Shaping a minibinder against a tail assembly chaperone

The target was a tail assembly chaperone E/41/14-like protein from Hyphomicrobiales, possibly just one domain of it: MTTVTLSKPISHGDKEITSLTFHEPTVGDLIAGETVGGASKTGQVAATLAAMADIPYPVFKTISARDFIRIDRDTKDLVGNVEQDGTK

The starting design was a minibinder of 92 residues: SSARRRARIARLEREKRQLQRLLQELKRNADNASQDEWKNVFKALLDFAEDVGSGDADFIRQLIDDVDDADDLLFAVDFFIDILEDIDLDDL

Structure prediction before any mutation:
């Protein structure tokens, strides 16, 4: 599991989120990435990460681009190993 | 026409390969590249993504605007390489 502190907090309902904890993706998380994230690489990665953090995709989408790229870096090892198996 | 479509795809494949080389070169020479050099390559990638109608274009634009730190520029290059590899020109 990987915890990342946000430089710009986000809101989920009435709550402020200042950090996110990501688990290794399940097959269901990878399928959510493909179905929710659309055709773009950015959307697919974002939807997968939202599932790995157990928050709704619309909430995760409010993360700054700067925080997103840092999250992608810090979670690369969690996603890279599984993403290869879930493709064709 | 089919010939015109094939010519467009061939041009875009050449541009994709050139952008791949530029991004890899930036990654190899991160210590020596100026911020202007990074941003010029990123803007060329944005132009390419817009030309092909990639859903990544808006994110590329936002990241270019938000990133002003050397470490974040390198993280951006890694992600942009992934974006570029994912773009499938056969669908155009």
């Amino acid at each position: 599991m990987t915890t990342v502190t946000l430089s710009k907090p986000i809101s989920h309902g009435d709550k402020e989120i200042t950090s996110l904890t990501f688990h290794e993706p399940t097959v269901g998380d990878l399928i959510a990435g493909e179905t929710v994230g659309g055709a773009s690489k950015t959307g697919q990665v974002a939807a997968t990460l939202a599932a790995m953090a157990d928050i709704p995709y619309p909430v995760f989408k409010t993360i700054s681009a700067r925080d997103f790229i840092r999250i992608d870096r810090d979670t690369k090892d969690l996603v890279g190993n599984v993403e290869q198996d879930g493709t064709k | 026409s089919s010939a015109r479509r094939r010519a467009r795809i061939a041009r875009l494949e050449r541009e994709k390969r050139q952008l791949q080389r530029l991004l890899q070169e930036l990654k190899r020479n991160a210590d020596n590249a100026s911020q202007d050099e990074w941003k010029n390559v990123f803007k060329a990638l944005l132009d390419f993504a817009e030309d092909v109608g990639s859903g990544d274009a808006d994110f590329i634009r936002q990241l270019i605007d938000d990133v002003d730190d050397a470490d974040d520029l390198l993280f951006a290059v890694d992600f942009f390489i992934d974006i570029l590899e994912d773009i499938d020109l056969d669908d155009l």

The site was mostly helical. It included the target's K41, T42 and V45, next to the loop residue S40, and a stretch from A65 to K76 in which the hydrophobic F68 and I69 lay among R66, R70, D72 and R73. The binder faced it with its third and fourth helices. Every structure here was predicted, and every verdict on binding was computed from those structures rather than measured.

We began with F59V+D69Q+D82E. In the binder, F59 on helix 3 had rested against the target's T42, A65 and F68, D69 in a loop had grazed R66 and R70, and D82 on helix 4 had formed a salt bridge with K76. The mutant was predicted to destabilize the complex greatly. V59 reached only T42, Q69 made no lasting contact, and E82 kept the bridge but came near the target's like-charged D72. Lost packing and repulsion may both have contributed.

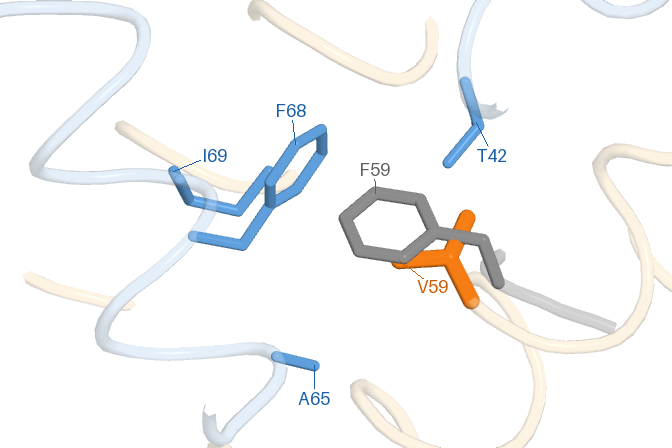
F59V beside the target's T42, A65, F68 and I69, with the old side chain in gray, the new one in orange and target residues in blue. Only one of the repeated predictions is pictured each time, with dashes for its possible hydrogen bonds; the discussion ignores those that don't recur across predictions.

Next came D56E alone. On helix 3, D56 had touched the target's S40 and made hydrogen bonds to the backbone of K41 and T42 and to the T42 side chain. The result was a predicted loss. Glutamate kept those bonds but left S40, while the binder's F79 lost contact with V45 and its I83 with K41. The extra methylene probably nudged the partners apart.

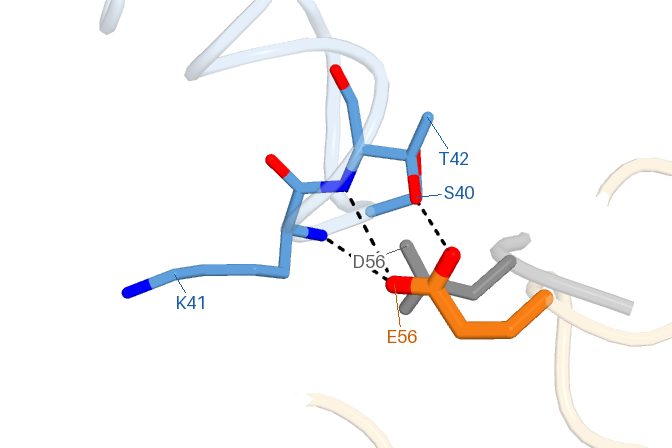
D56E with the target's S40, K41 and T42.

F59H+D66P+I83V changed the same phenylalanine, along with D66, which had brushed the target's A65 and R66, and I83, which had leaned on K41 from helix 4. A large loss was predicted, and the binder could not be placed reliably. A more polar ring, a proline in helix 3 and a shorter side chain at 83 were all plausible causes.

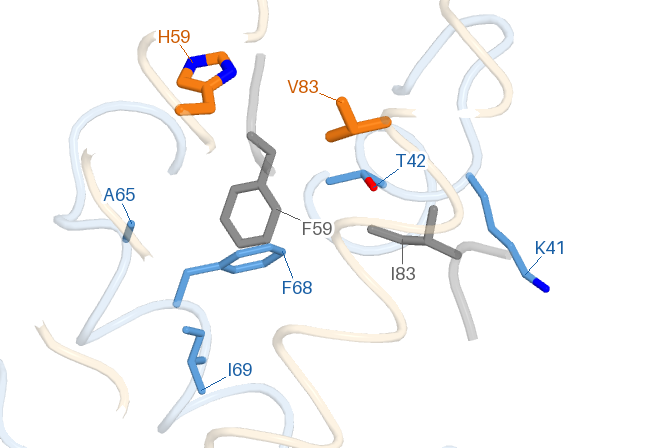
F59H and I83V near the target's K41, T42, A65, F68 and I69.

F59Q+D66N+D72Q put amides at 59, 66 and the binder's D72, a helix 4 residue that had paired with the target's R66 and R70. This was predicted to destabilize the complex severely, leaving no trustworthy arrangement to inspect. Removing a hydrophobic ring and acids together presumably suited this partly oily, partly basic surface poorly.

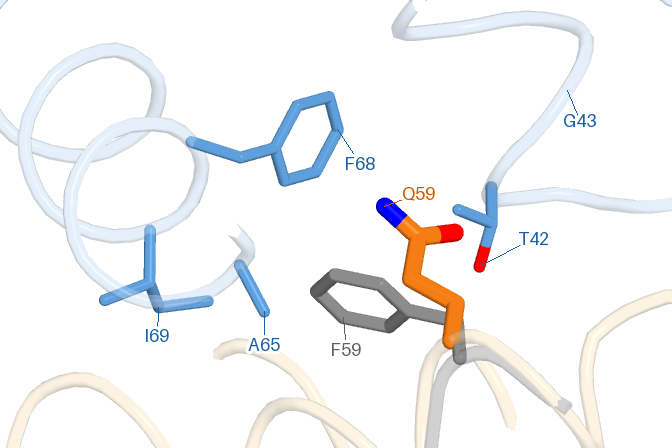
F59Q, laid onto the earlier design's pose, with the target's T42, A65, F68 and I69.

F75S replaced a ring on helix 4 that had lain against the target's I69, R70 and R73. It was predicted to stabilize the complex, and this mutant became the working design. Serine touched only I69, so the contacts alone did not explain the gain. Perhaps the ring had crowded the arginines, and a small polar side chain let them settle.

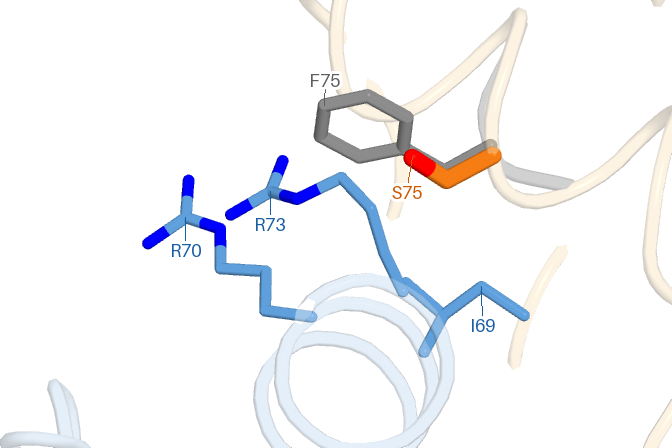
F75S facing the target's I69, R70 and R73.

On that background, D56G removed the side chain that had been hydrogen-bonded to the target's K41 and T42. The predicted loss was large. Glycine hardly reached T42, and a salt bridge between the binder's D69 and the target's R70 also disappeared. Backbone amides make good partners for a carboxylate, and that pairing probably helped hold the binder in position.

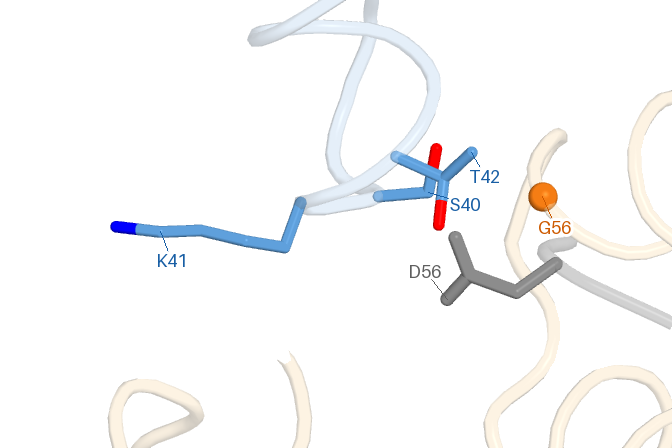
D56G next to the target's S40, K41 and T42.

D56A+F79Y+D82N altered that aspartate, the binder's bridge to K76, and F79, which had nestled from helix 4 among the target's T42, V45, F68, I69 and D72. The combination was predicted to destabilize the complex sharply, with no dependable binding geometry. Alanine, like glycine, cannot accept side-chain hydrogen bonds, which may have been enough, though the other replacements could have added to it.

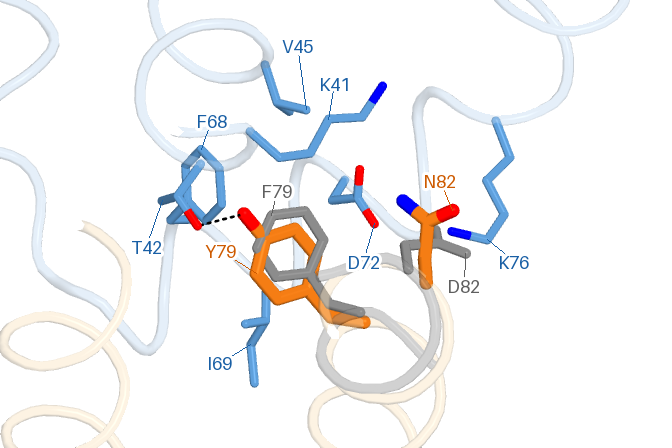
F79Y and D82N with the target's K41, T42, V45, F68, I69, D72 and K76.

D71R+D82R reversed two charges on helix 4, where D71 had only skimmed the target's R73 and D82 had paired with K76. This brought a predicted gain, and both replacements joined F75S in the working design. R82 formed salt bridges with the target's D72 and E83, and R71 lay along R73. The binder's own D72 gained a bridge to R73 and packing on R70, although S75 left I69. The new pairings apparently outweighed having like charges near R73 and K76, but neither arginine was tested alone.

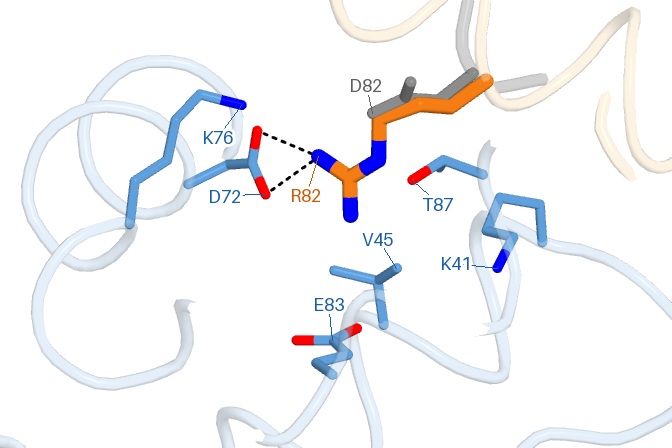
D82R near the target's D72, K76 and E83.

R71M+D72N then neutralized the binder's arginine beside R73 and its aspartate bridging R70 and R73. Together they were predicted to destabilize the complex. Methionine still packed on R73, but asparagine scarcely met the target. The binder's D69 lost R70 and its S75 lost a hydrogen bond and packing with R73, while its D68 gained a bridge to R66. The missing negative charge seemed the likelier cause, since the network around the target's arginines had loosened.

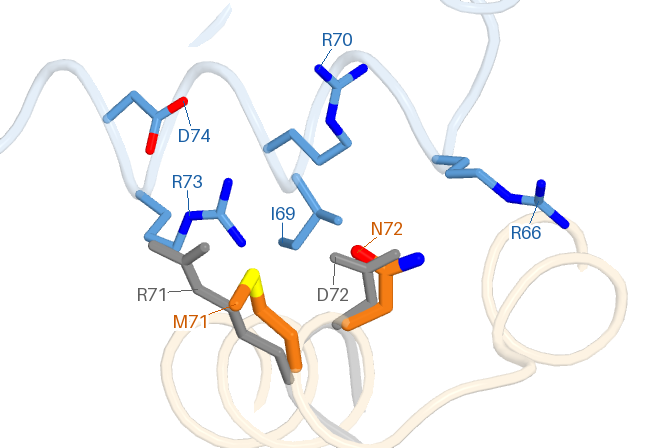
D72N and R71M with the target's R66, I69, R70 and R73.

Further along helix 4 came E85N+D86S. E85 had made no persistent contact, and D86 had rested on the target's K41. Predicted stability was essentially unchanged. N85 stayed free and S86 still touched K41, while the binder's D56 added packing on K41 and its D68 paired with R66. Neither charge at this edge appeared necessary.

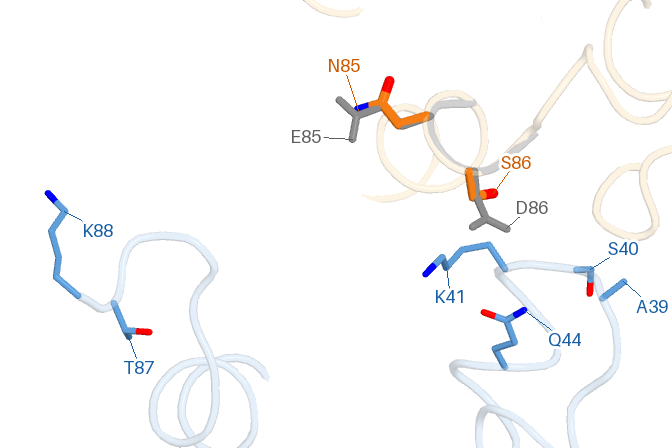
D86S and E85N near the target's A39, S40, K41 and Q44.

G55S+L63E changed a loop glycine that had just reached the target's S40 and a helix 3 leucine that had covered A65 and I69. A heavy predicted loss followed, and the model found no convincing way to dock the binder. Burying a carboxylate against nonpolar side chains is costly, although serine might also have strained the loop.

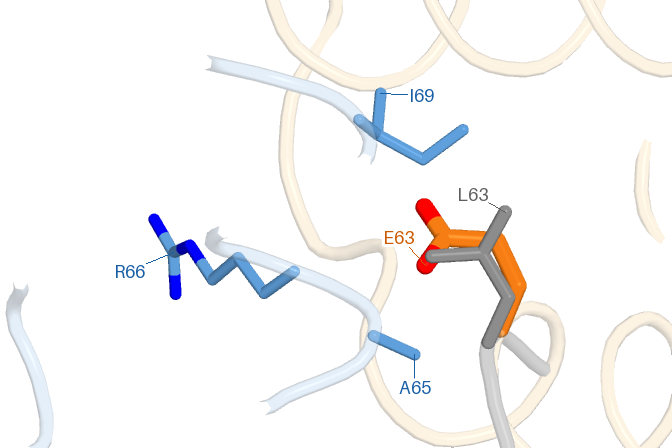
L63E facing the target's A65, R66 and I69.

F59S tested position 59 alone, where the ring had spanned the target's T42, A65 and F68. It was predicted to destabilize the complex. Serine touched T42 and made a hydrogen bond to it, but reached neither A65 nor F68, and the binder's F79 lost contact with the target's D72. That bond and a few new contacts elsewhere apparently could not make up for the ring's nonpolar surface.

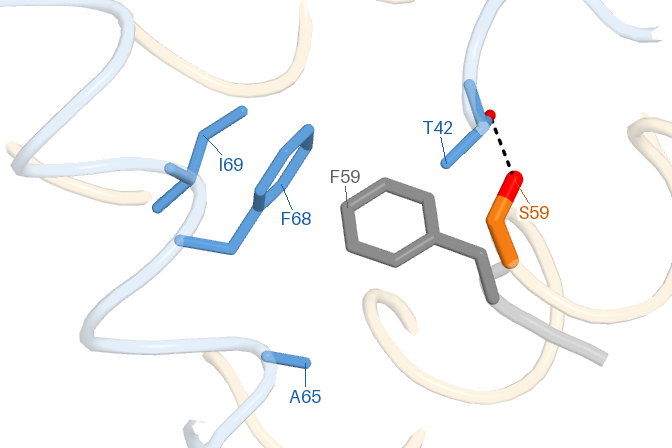
F59S with the target's T42, A65, F68 and I69.

F59L+A76F+I83L exchanged hydrophobic residues at 59, at 83 beside the target's K41, and at A76 on helix 4, which had lightly touched I69. Here the prediction was a large loss, with the binder's placement uncertain. Hydrophobicity alone was evidently insufficient. Leucine may have fitted less well than the ring, or the bulky F76 may have lacked room.

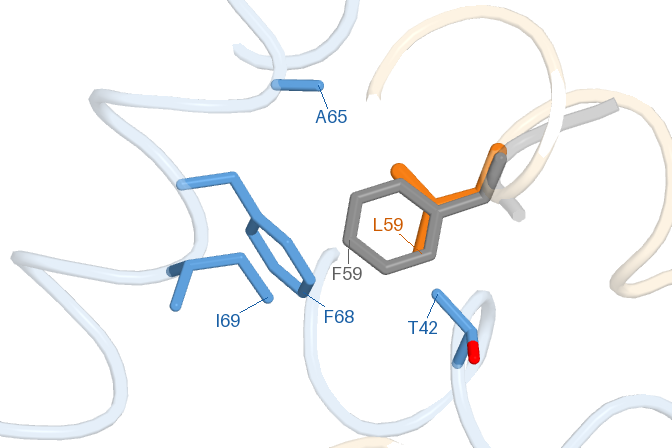
F59L beside the target's T42, A65, F68 and I69.

D56E+F59V combined replacements at the binder's hydrogen-bonding aspartate and its nearby ring, which both met the target's T42. The pair was predicted to destabilize the complex greatly. E56 kept the hydrogen bonds, but V59 again gave up A65 and F68. The binder's D69 lost R70, while its D72 gained R66. D56E alone had cost less in the starting design, which suggested that valine added to the damage.

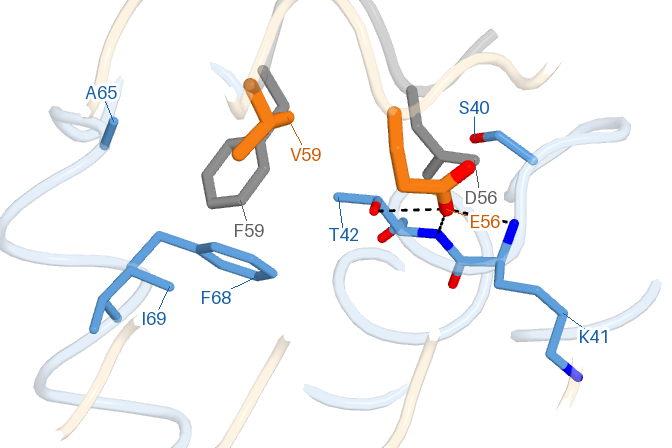
D56E and F59V with the target's S40, K41, T42, A65, F68 and I69.

L63D+E85D+D86T changed the leucine over the target's A65 and I69, the free E85, and D86 beside K41. It gave a large predicted loss and no credible bound structure. Since positions 85 and 86 had tolerated other replacements, suspicion fell on placing an acid against the hydrophobic patch, as in the L63E mutant.

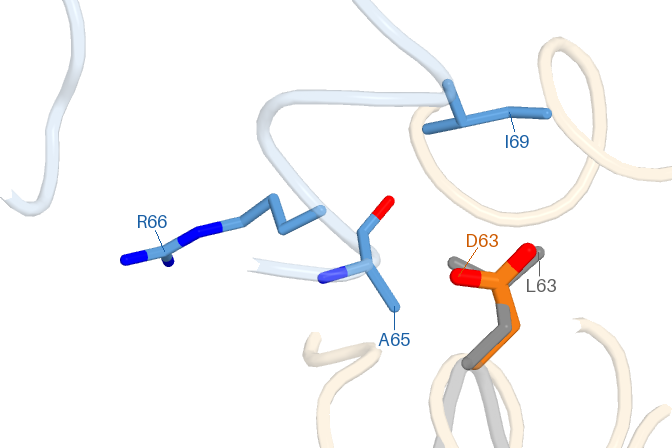
L63D, laid onto the earlier design's pose, with the target's A65, R66 and I69.

F79Y by itself added a hydroxyl to the ring seated among the target's T42, V45, F68, I69 and D72. The outcome was a predicted loss. Tyrosine kept all that packing and even made a hydrogen bond to T42, so the contacts offered no clear explanation. Stripping water from a hydroxyl in this largely nonpolar pocket may have cost more than the bond returned.

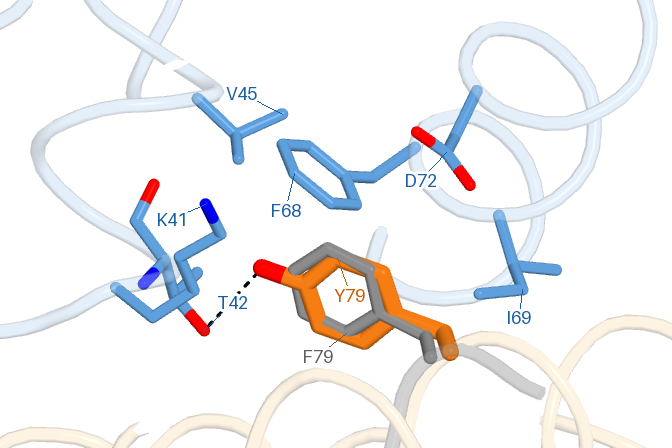
F79Y among the target's T42, V45, F68, I69 and D72.

E85D shortened a binder side chain that had no stable partner on the target. It was predicted to leave the complex about as stable as before. Aspartate found no partner either, consistent with a position outside the interface.

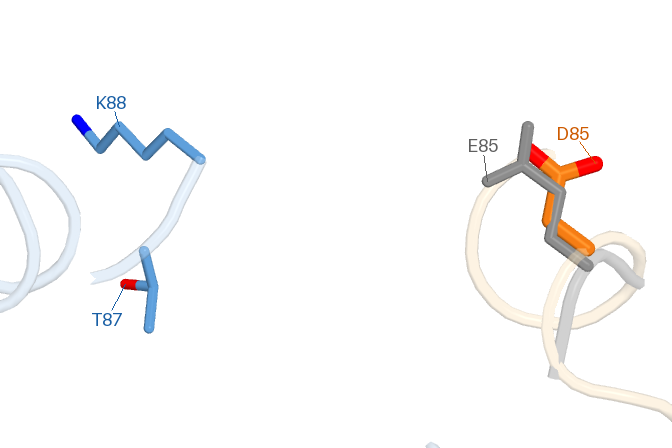
E85D with the target's T87 and K88.

In D66E+V67I+F80N, the binder's D66 had by now been hydrogen-bonded to the backbone of the target's A65, whereas V67 in the loop and F80 on helix 4 had made no regular contact. The mutant was predicted to stabilize the complex and became the working design. E66 bonded to the backbone of both A65 and R66 and packed on A65. The binder's F59 also reached I69, and its D68 bridged to R66. Glutamate's longer reach was a plausible cause, but I67 and N80, though still away from the target, could have acted through the binder's fold.

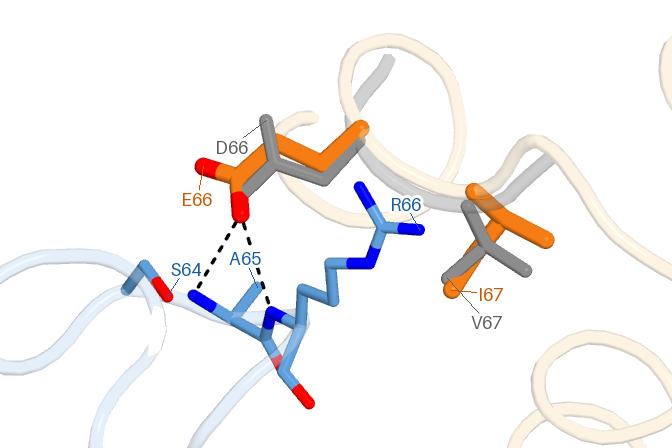
D66E and V67I near the target's S64, A65 and R66.

That mutant was the best design overall. It carried D66E+V67I+D71R+F75S+F80N+D82R, had a confidently modelled interface, and represented a large predicted gain over the start: SSARRRARIARLEREKRQLQRLLQELKRNADNASQDEWKNVFKALLDFAEDVGSGDADFIRQLIDEIDDARDLLSAVDFNIRILEDIDLDDL

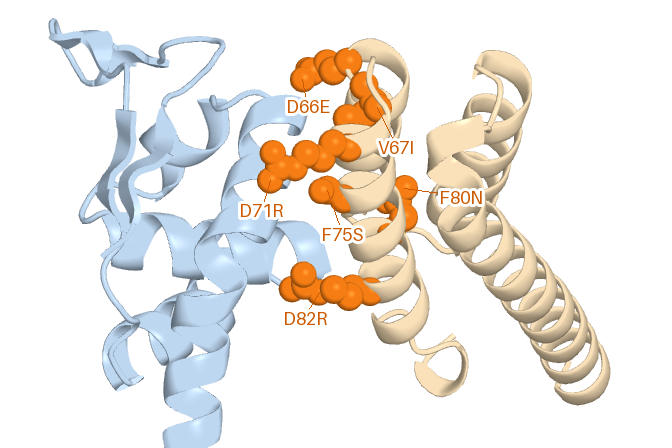
The whole final complex, with the target in pale blue, the binder in pale orange and side chains that differ from the start as orange spheres.

So what did this target want? The predictions favored a hydrophobic center, with the binder's F59, L63 and F79 covering the target's T42, V45, A65, F68 and I69. On either side they favored carboxylates of the right length against the target's backbone: aspartate at 56 for K41 and T42 and, less certainly, glutamate at 66 for A65 and R66. The binder's acids at 68, 69 and 72 met the target's R66, R70 and R73, with a small polar serine preferred to phenylalanine at 75. Arginines at 71 and 82 were favored as a pair, the latter reaching the target's D72. The binder's I83 and D86 rested on K41, although 86 accepted serine and 85 mattered little.

The predictions argued against shrinking the ring at 59, adding a hydroxyl at 79, and lengthening or removing the side chain at 56. On the evidence of combined mutants, they also discouraged an acid at 63 and the loss of charge at 72.